Tuning a helical minibinder against an OsmC family peroxiredoxin

The target is an OsmC family peroxiredoxin from Actinomycetes, and the sequence used may be a single domain of it.

Target sequence: MGRLEIERVGEHEFAGRNERGATVRVGRDGAPDAFSPGELMHLAAAACVAVTVEELVTRRAGADARVVATTEHTGGVTEYDKVEITLEADLSFLDDATRARVLKAMRIAVDRQCSVSRTLKQGIPVELTIDATDRSCAA

Starting binder, 68 residues: SLREELLRTLRDTKKDYDEQIEKDRREDGGGDPEAFLELARVLQVMWLINFQGIPRDEAERMVKEAFA

Co-folded model of the target and the binder:
């Protein structure tokens, strides 16, 4: 994963960027077309699940198959206690044995290789450096 | 190398699928292990593509190697 940046671009508004030109609008209480930091965290968790299993669904249900992952959480303003992710995909056309096999494979893949979920389960250090003396040039 | 680290991860992940195959065999006579492993291969290729940025053709070669 390359460098990511969040930059203030207006009152109560930030723009996130990656090195490939993708952008996301970030706000809090302000912009109707923006995500909050908490929403981005939850969306990352849901996206990780959906992306992990997508092709397993589309190979069986077709390229237009609906795959939706939604989140719910518990916890207060300062931290979350639990994030619940629900994956919705129509596999009702499979017989019961085949569908059970597919669901078992999906669960193993998500549990093992969804890096966002695994990182949240583990908890990791977050280190902050504040550079409040931006005199960058040296002779 | 990153390739060697990814192959090691794929082999470790395969062990989880193998464990489920053995669990299923013990508990209810098993199912179709080859069908289950084919699902696993698809999921591993997608992991390499989506989370590691590996092109599909190389991802398929890596999974074939790791699951051999």
């Amino acid at each position: 994963m390359g460098r990511l940046e969040i930059e203030r671009v207006g009152e109560h508004e930030f723009a996130g960027r990656n090195e490939r030109g993708a952008t996301v609008r970030v706000g809090r209480d302000g912009a109707p077309d923006a995500f909050s930091p908490g929403e981005l965290m939850h969306l990352a968790a849901a996206a990780c699940v959906a992306v992990t299993v997508e092709e397993l669904v589309t190979r069986r249900a077709g390229a237009d198959a609906r795959v939706v992952a939604t989140t719910e959480h518990t916890g207060g303003v300062t931290e979350y206690d639990k994030v619940e992710i629900t994956l919705e995909a129509d596999l009702s056309f499979l017989d019961d044995a085949t569908r059970a096999r597919v669901l078992k494979a999906m669960r193993i893949a998500v549990d093992r290789q969804c890096s966002v979920s695994r990182t949240l389960k583990q908890g990791i250090p977050v280190e902050l450096t504040i550079d409040a003396t931006d005199r960058s040039c040296a002779a | 190398s990153l390739r060697e680290e990814l192959l090691r991860t794929l082999r470790d992940t395969k062990k989880d699928y193998d464990e489920q195959i053995e669990k299923d065999r013990r508990e209810d006579g098993g199912g179709d292990p080859e069908a289950f492993l084919e699902l696993a291969r698809v999921l591993q290729v997608m992991w390499l593509i989506n989370f590691q940025g590996i092109p599909r053709d190389e991802a398929e070669r890596m999974v074939k190697e790791a699951f051999a």

The site is helical and has two parts. One stretch of the target runs from C48 to R60 and includes V51, E55, L56 and R59. The other runs from R101 to S115, with A105, I108 and A109 lying among the charged and polar R101, K104, R112 and Q113.

Nothing here is measured: every structure and outcome is a prediction. Each variant carries mutations in the binder and is compared with the template, the best design so far, which is initially the starting binder.

1. L43→R/Q44→F. On binder helix 2, L43 packs against target L56, A105 and A109, while Q44 hydrogen-bonds to target Q113. The variant underperforms badly in silico and yields no reliable binding pose. Putting a charge into a nonpolar patch is probably costly, though the loss of the glutamine may also matter.

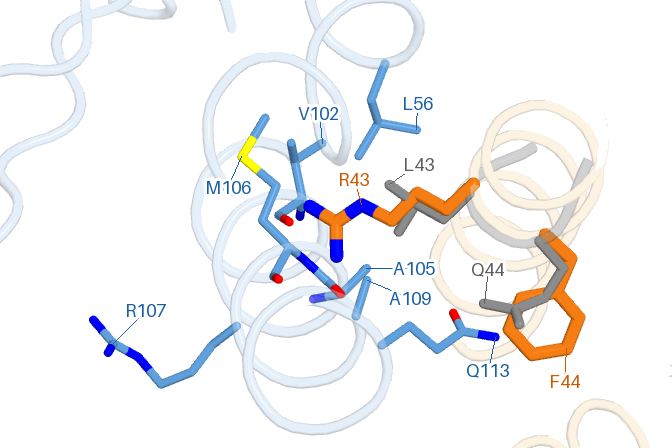
L43→R/Q44→F laid onto the template's pose near target L56, A105, A109 and Q113, with old side chains gray, new ones orange and target residues blue. These views use one predicted model apiece and draw its polar contacts as dashes; the text follows the consensus of the predictions, so the two can differ.

2. F36→Y/W47→Y. F36, also on helix 2, rests against target R101, K104, A105 and I108. W47 lies on target Q113 and hydrogen-bonds to its backbone. This pair underperforms, and the binder cannot be placed with confidence. Aromatic character alone seems insufficient, since tyrosine adds a hydroxyl at 36 and removes the indole NH at 47.

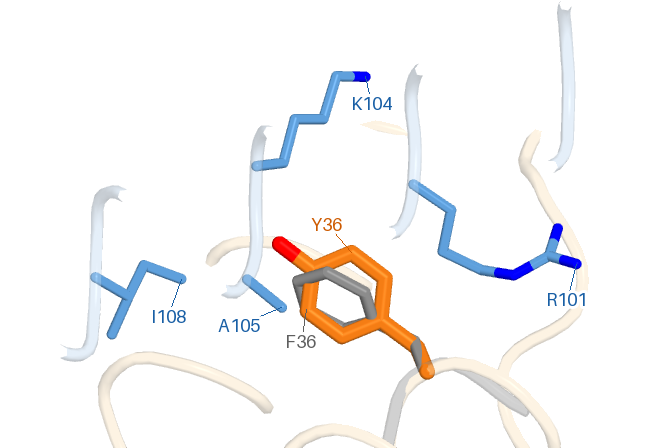
F36→Y beside target R101, K104, A105 and I108.

3. L10→Y/L43→V. L10 on helix 1 only grazes target Q113, whereas L43 covers target L56, A105 and A109. The result underperforms by a wide margin, with no dependable pose. Valine's β-branch may fit this helical position poorly, but the bulky tyrosine could equally be responsible.

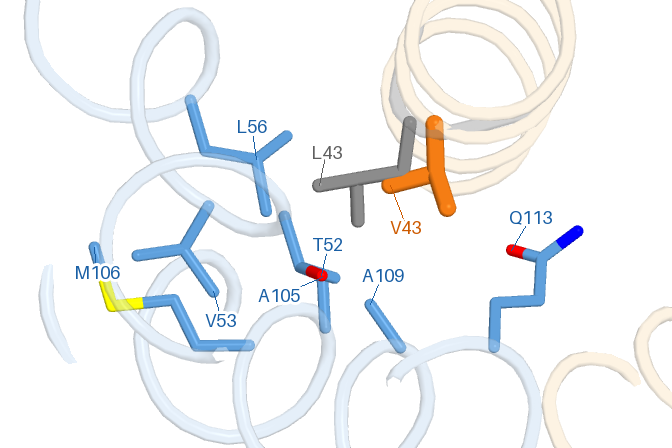
L43→V among target L56, A105, A109 and Q113.

4. F36→Y/F51→M. These replace the ring that meets target R101, K104, A105 and I108 and the ring at the far end of helix 2 that meets target C48 and V51. The variant strongly underperforms, and its placement is uncertain. Tyrosine at 36 is shared with variant 2, which casts suspicion on the hydroxyl without isolating it.

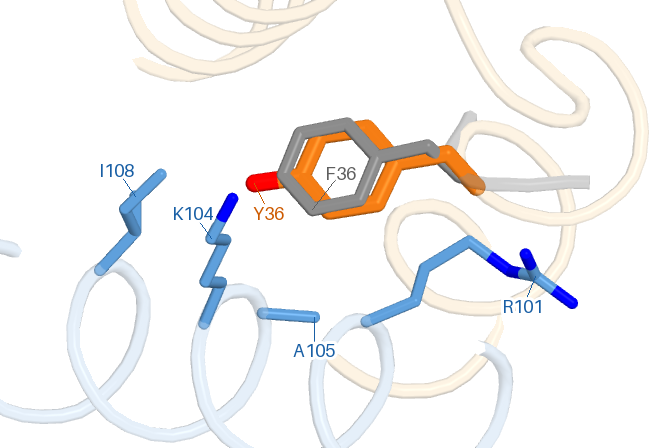
F36→Y with target R101, K104, A105 and I108.

5. F36→I/Q44→H. The ring beside target A105 and I108 becomes a branched aliphatic group, and the glutamine bonded to target Q113 becomes an imidazole. In silico this underperforms severely, without a credible complex. Isoleucine may lack the broad, flat face needed here, although histidine could contribute to the loss.

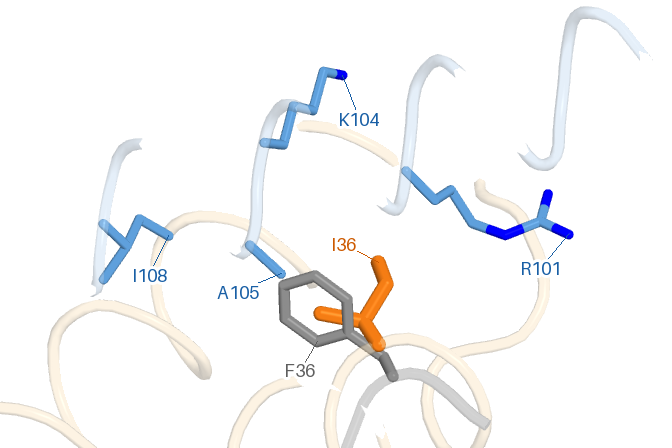
F36→I against target R101, K104, A105 and I108.

6. A35→Q/F36→L. These helix 2 neighbours both contact target R101, and F36 also reaches K104, A105 and I108. The variant underperforms and gives no trustworthy pose. Leucine is nonpolar and suits a helix, so phenylalanine's shape may be what counts, unless the longer glutamine crowds the target.

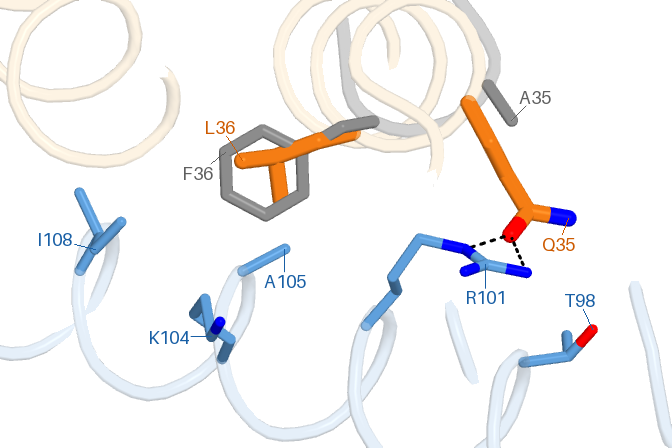
A35→Q/F36→L near target T98, R101, K104, A105 and I108.

7. V42→R/F51→N. V42 on helix 2 leans on target L56 and R59, and F51 on target C48 and V51. The variant performs on a par with the template, which is retained. R42 keeps the valine's contacts and forms a salt bridge with target E55, but sits near the like-charged R59. Binder R56 loses its own bridge to E55, and N51 makes no steady contact. Gains and losses may simply cancel.

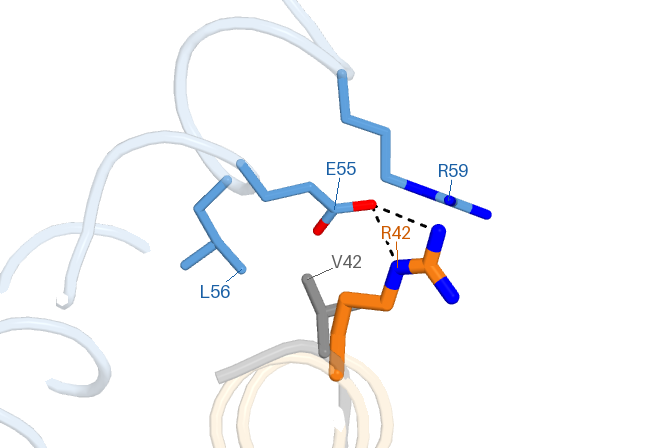
V42→R beside target E55, L56 and R59.

8. D24→Y/F51→H. D24 on helix 1 forms a salt bridge with target K104, while F51 touches target C48 and V51. The pair underperforms heavily, with no well-defined pose. Since F51 was replaced without net cost in variant 7, the missing acid is the likelier culprit, though histidine is not cleared.

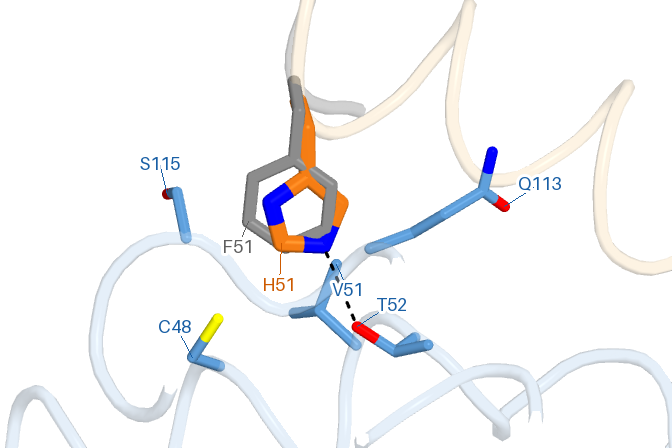
F51→H near target C48, V51, Q113 and S115.

9. D16→W/V42→M. D16 on helix 1 pairs with target R112, and V42 contacts target L56 and R59. Performance in silico is essentially unchanged, so the template stays. W16 packs against R112 in place of the salt bridge, M42 keeps the valine's partners, and binder T13 now touches target Q113. Both mutated positions appear tolerant.

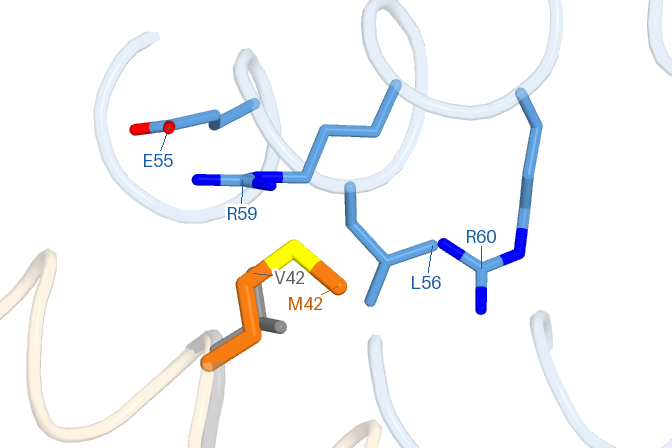
V42→M alongside target E55, L56, R59 and R60.

10. Q20→K/L43→R. Q20 on helix 1 lies across target K104 and I108, and L43 sits on target L56, A105 and A109. The variant underperforms drastically and cannot be positioned reliably. Arginine at 43 again accompanies a large loss, and lysine may add repulsion from K104.

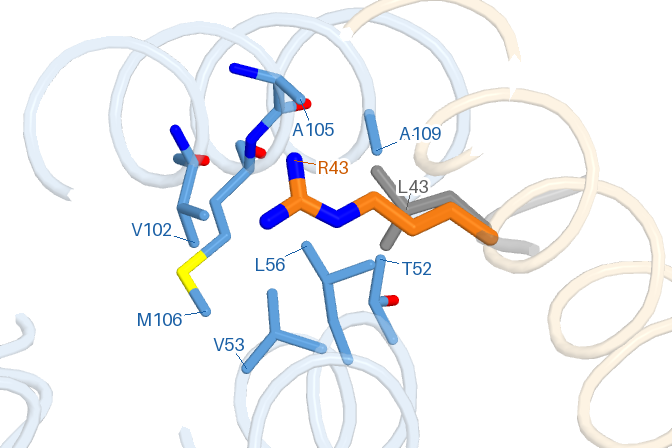
L43→R laid onto the template's pose among target L56, V102, A105 and A109.

11. D16→A/L43→A. Alanines replace the acid paired with target R112 and the leucine on target L56, A105 and A109. This variant outperforms the template in silico and takes its place. A16 packs on R112 and A43 touches only L56, while binder T13 gains contact with target Q113 and binder Y17 hydrogen-bonds to it. A small, helix-favoring residue at 43 may let the helices settle closer, but the two mutations share the credit.

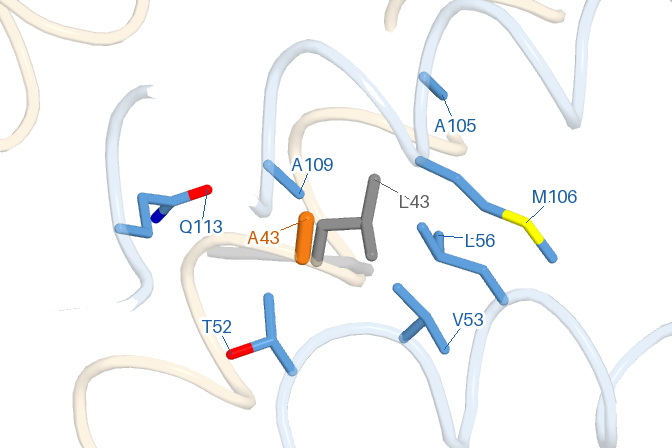
L43→A facing target L56, A105, A109 and Q113.

12. L39→D/Q52→K. L39 on helix 2 contacts target L56, R101, V102 and A105, whereas Q52 has no consistent partner. The pair outperforms and becomes the template. D39 still packs on L56 and A105 and now forms salt bridges with target R59 and R60. Binder D32 picks up target R101, and A43 slips off L56. With K52 making no steady contact, the new charge pairing is the more plausible cause.

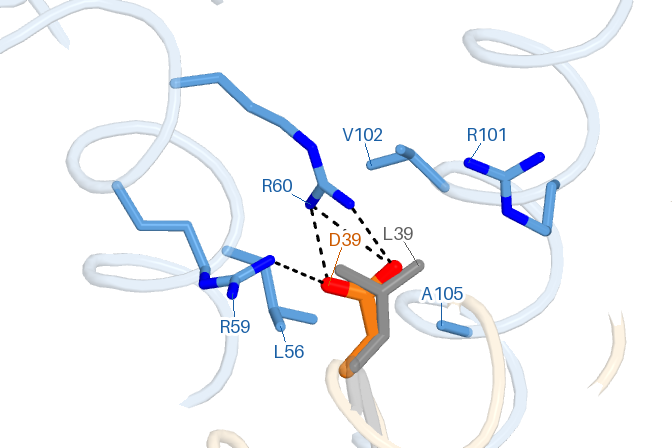
L39→D with target L56, R59, R60, R101, V102 and A105.

13. D24→L/M46→L. D24 bridges to target K104, and M46 on helix 2 stretches along target T52, V53, E54 and E55. The variant underperforms. L24 packs on target R101 but cannot pair charges, and L46 reaches only E55. Losing either the acid or methionine's flexible reach could explain the decline.

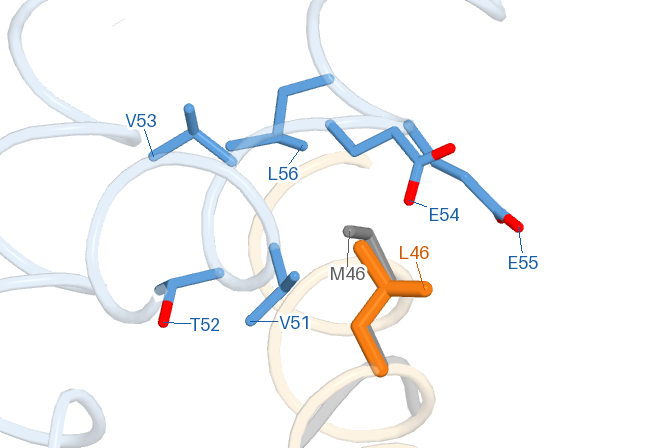
M46→L beside the target stretch from V51 to L56.

14. F36→K/D39→E. F36 covers target R101, K104, A105 and I108, while D39 touches target L56 and A105 and pairs with R59 and R60. This combination greatly underperforms, leaving no convincing pose. Lysine brings positive charge to an already basic patch, and glutamate may be too long for its position.

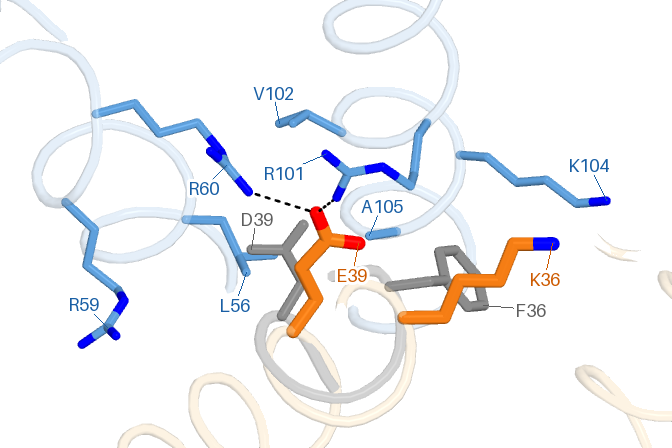
F36→K/D39→E near target L56, R59, R60, R101, K104 and A105.

15. Y17→F/D39→E. Y17 on helix 1 packs on target I108 and hydrogen-bonds to Q113, and D39 pairs with target R59 and R60. The variant underperforms sharply in silico. F17 packs on A105 and I108 but loses the hydrogen bond. E39 keeps the salt bridges yet leaves target L56. Binder Q20 also loses target K104, D32 loses R101, and N50 loses its bond to the V51 backbone. The missing hydroxyl, the longer acid, or both may shift the fit.

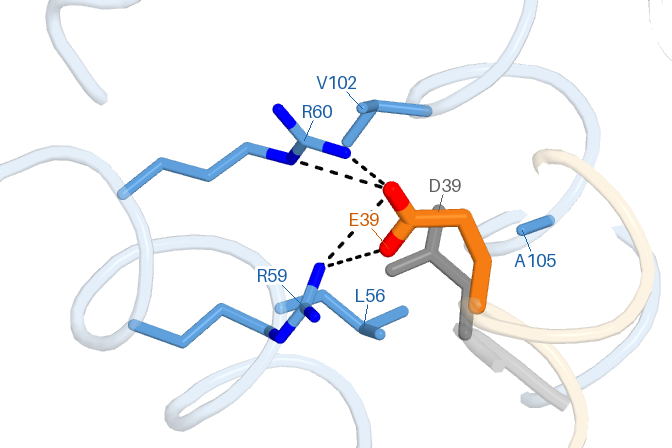
D39→E beside target L56, R59, R60 and A105.

16. D32→Q/A43→T. D32, in the loop before helix 2, rests on target R101, while A43 only brushes target L56, A109 and Q113. The variant underperforms. Q32 stays on R101, and T43 packs on L56 and A109 and hydrogen-bonds to Q113. However, binder A35, D39 and N50 lose packing against target R101, A105 and V51, respectively. Threonine, β-branched like valine, may gain local contacts at the expense of the wider fit, though the lost loop charge could also matter.

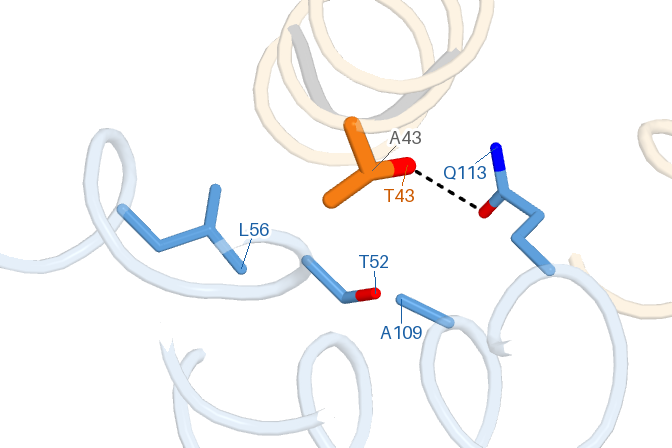
A43→T among target T52, L56, A109 and Q113.

17. D32→N/D39→S. Neutral side chains replace the acid lying on target R101 and the acid paired with target R59 and R60. In silico, the variant underperforms. N32 hydrogen-bonds to target T98, and S39 retains only L56. Binder D24 gains a salt bridge to target R101, while T13 loses Q113 and A35 loses R101. The missing charge pairing at 39 is the most likely cost.

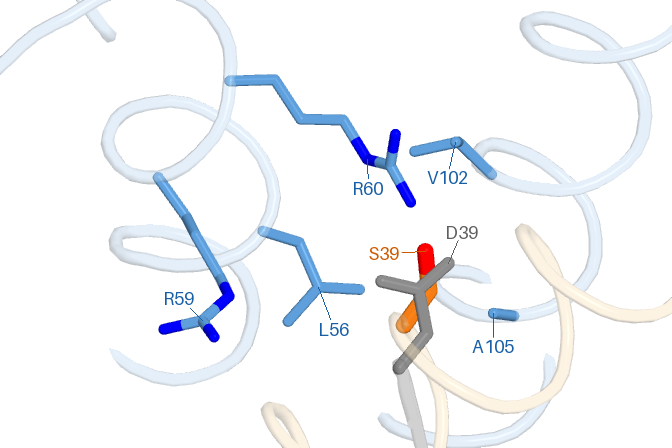
D39→S with target L56, R59, R60 and A105.

18. T13→I/P33→D. T13 on helix 1 contacts target R112 and Q113, and P33, at the start of helix 2, has no lasting target contact. The variant outperforms and is carried forward as the template. I13 keeps the same partners, while D33 and binder D24 each gain a salt bridge to target R101. Binder D32 trades packing on R101 for a backbone hydrogen bond, and A43 gains a backbone bond to Q113. A35 leaves R101, and F36 leaves target I108. Acids gathering around R101 probably help, although isoleucine may contribute too.

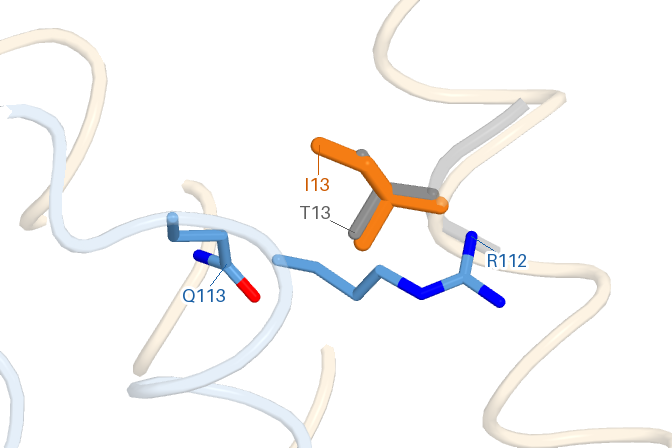
T13→I against target R112 and Q113.

19. Q20→I/G31→A. Q20 spans target K104 and I108, and G31 in the loop just skims target R101. The pair underperforms by a long way. I20 keeps only I108, and A31 has no steady contact. Binder A16 loses target R112, Y17 loses A105, and D32 reverts from backbone bonding to packing on R101. Isoleucine may displace helix 1, or the loop may need glycine's flexibility.

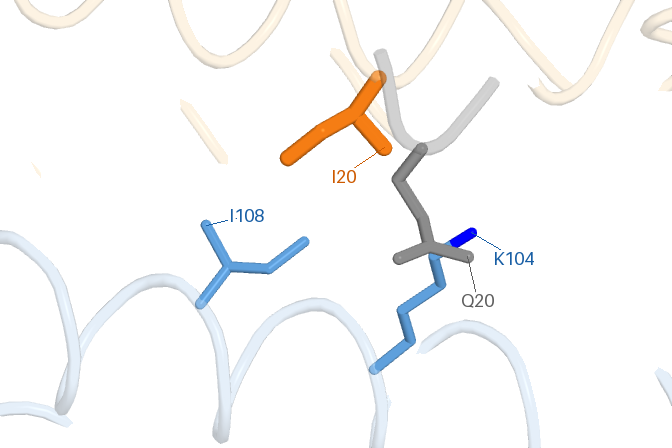
Q20→I beside target K104 and I108.

The best design is variant 18, which carries T13→I/D16→A/P33→D/L39→D/L43→A/Q52→K. It far outperforms the starting binder in silico, and its interface is predicted with confidence.

Final binder: SLREELLRTLRDIKKAYDEQIEKDRREDGGGDDEAFLEDARVAQVMWLINFKGIPRDEAERMVKEAFA

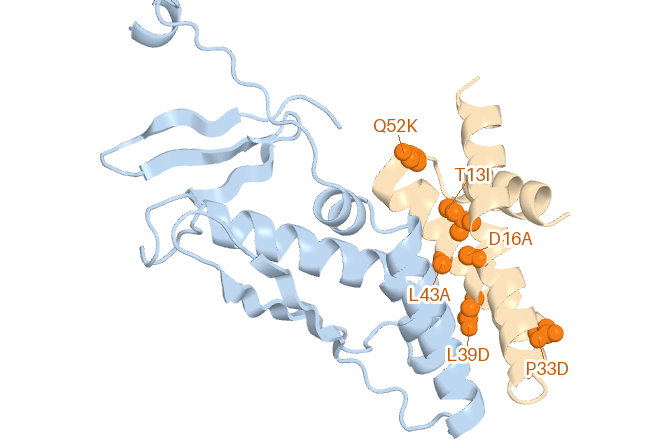
The final complex, with the target pale blue, the binder pale orange and side chains that differ from the start as orange spheres.

For this target, the predictions favor a closely fitting helical face with acids around it, although no mutation was tested alone. Aspartate is preferred at binder position 39, facing target R59 and R60, and at 24 and 33 around target R101, with D24 also reaching K104. The core favors phenylalanine at 36 over target A105, alanine at 43, and tyrosine at 17 for its ring and its bond to target Q113.

Around this core, the favored design keeps Q20 on target K104 and I108, M46 on E55, W47 on Q113, and N50 and F51 on V51, with binder R56 paired to target E55. Nonpolar side chains at 13 and 16 suffice against target R112, and position 42 tolerates some variety.

The predictions argue against replacing F36, placing arginine or β-branched residues at 43, lengthening or neutralizing D39, removing the acid at 24, and adding lysine beside target K104. Extra contacts at one position are not favored when they come with a looser fit elsewhere.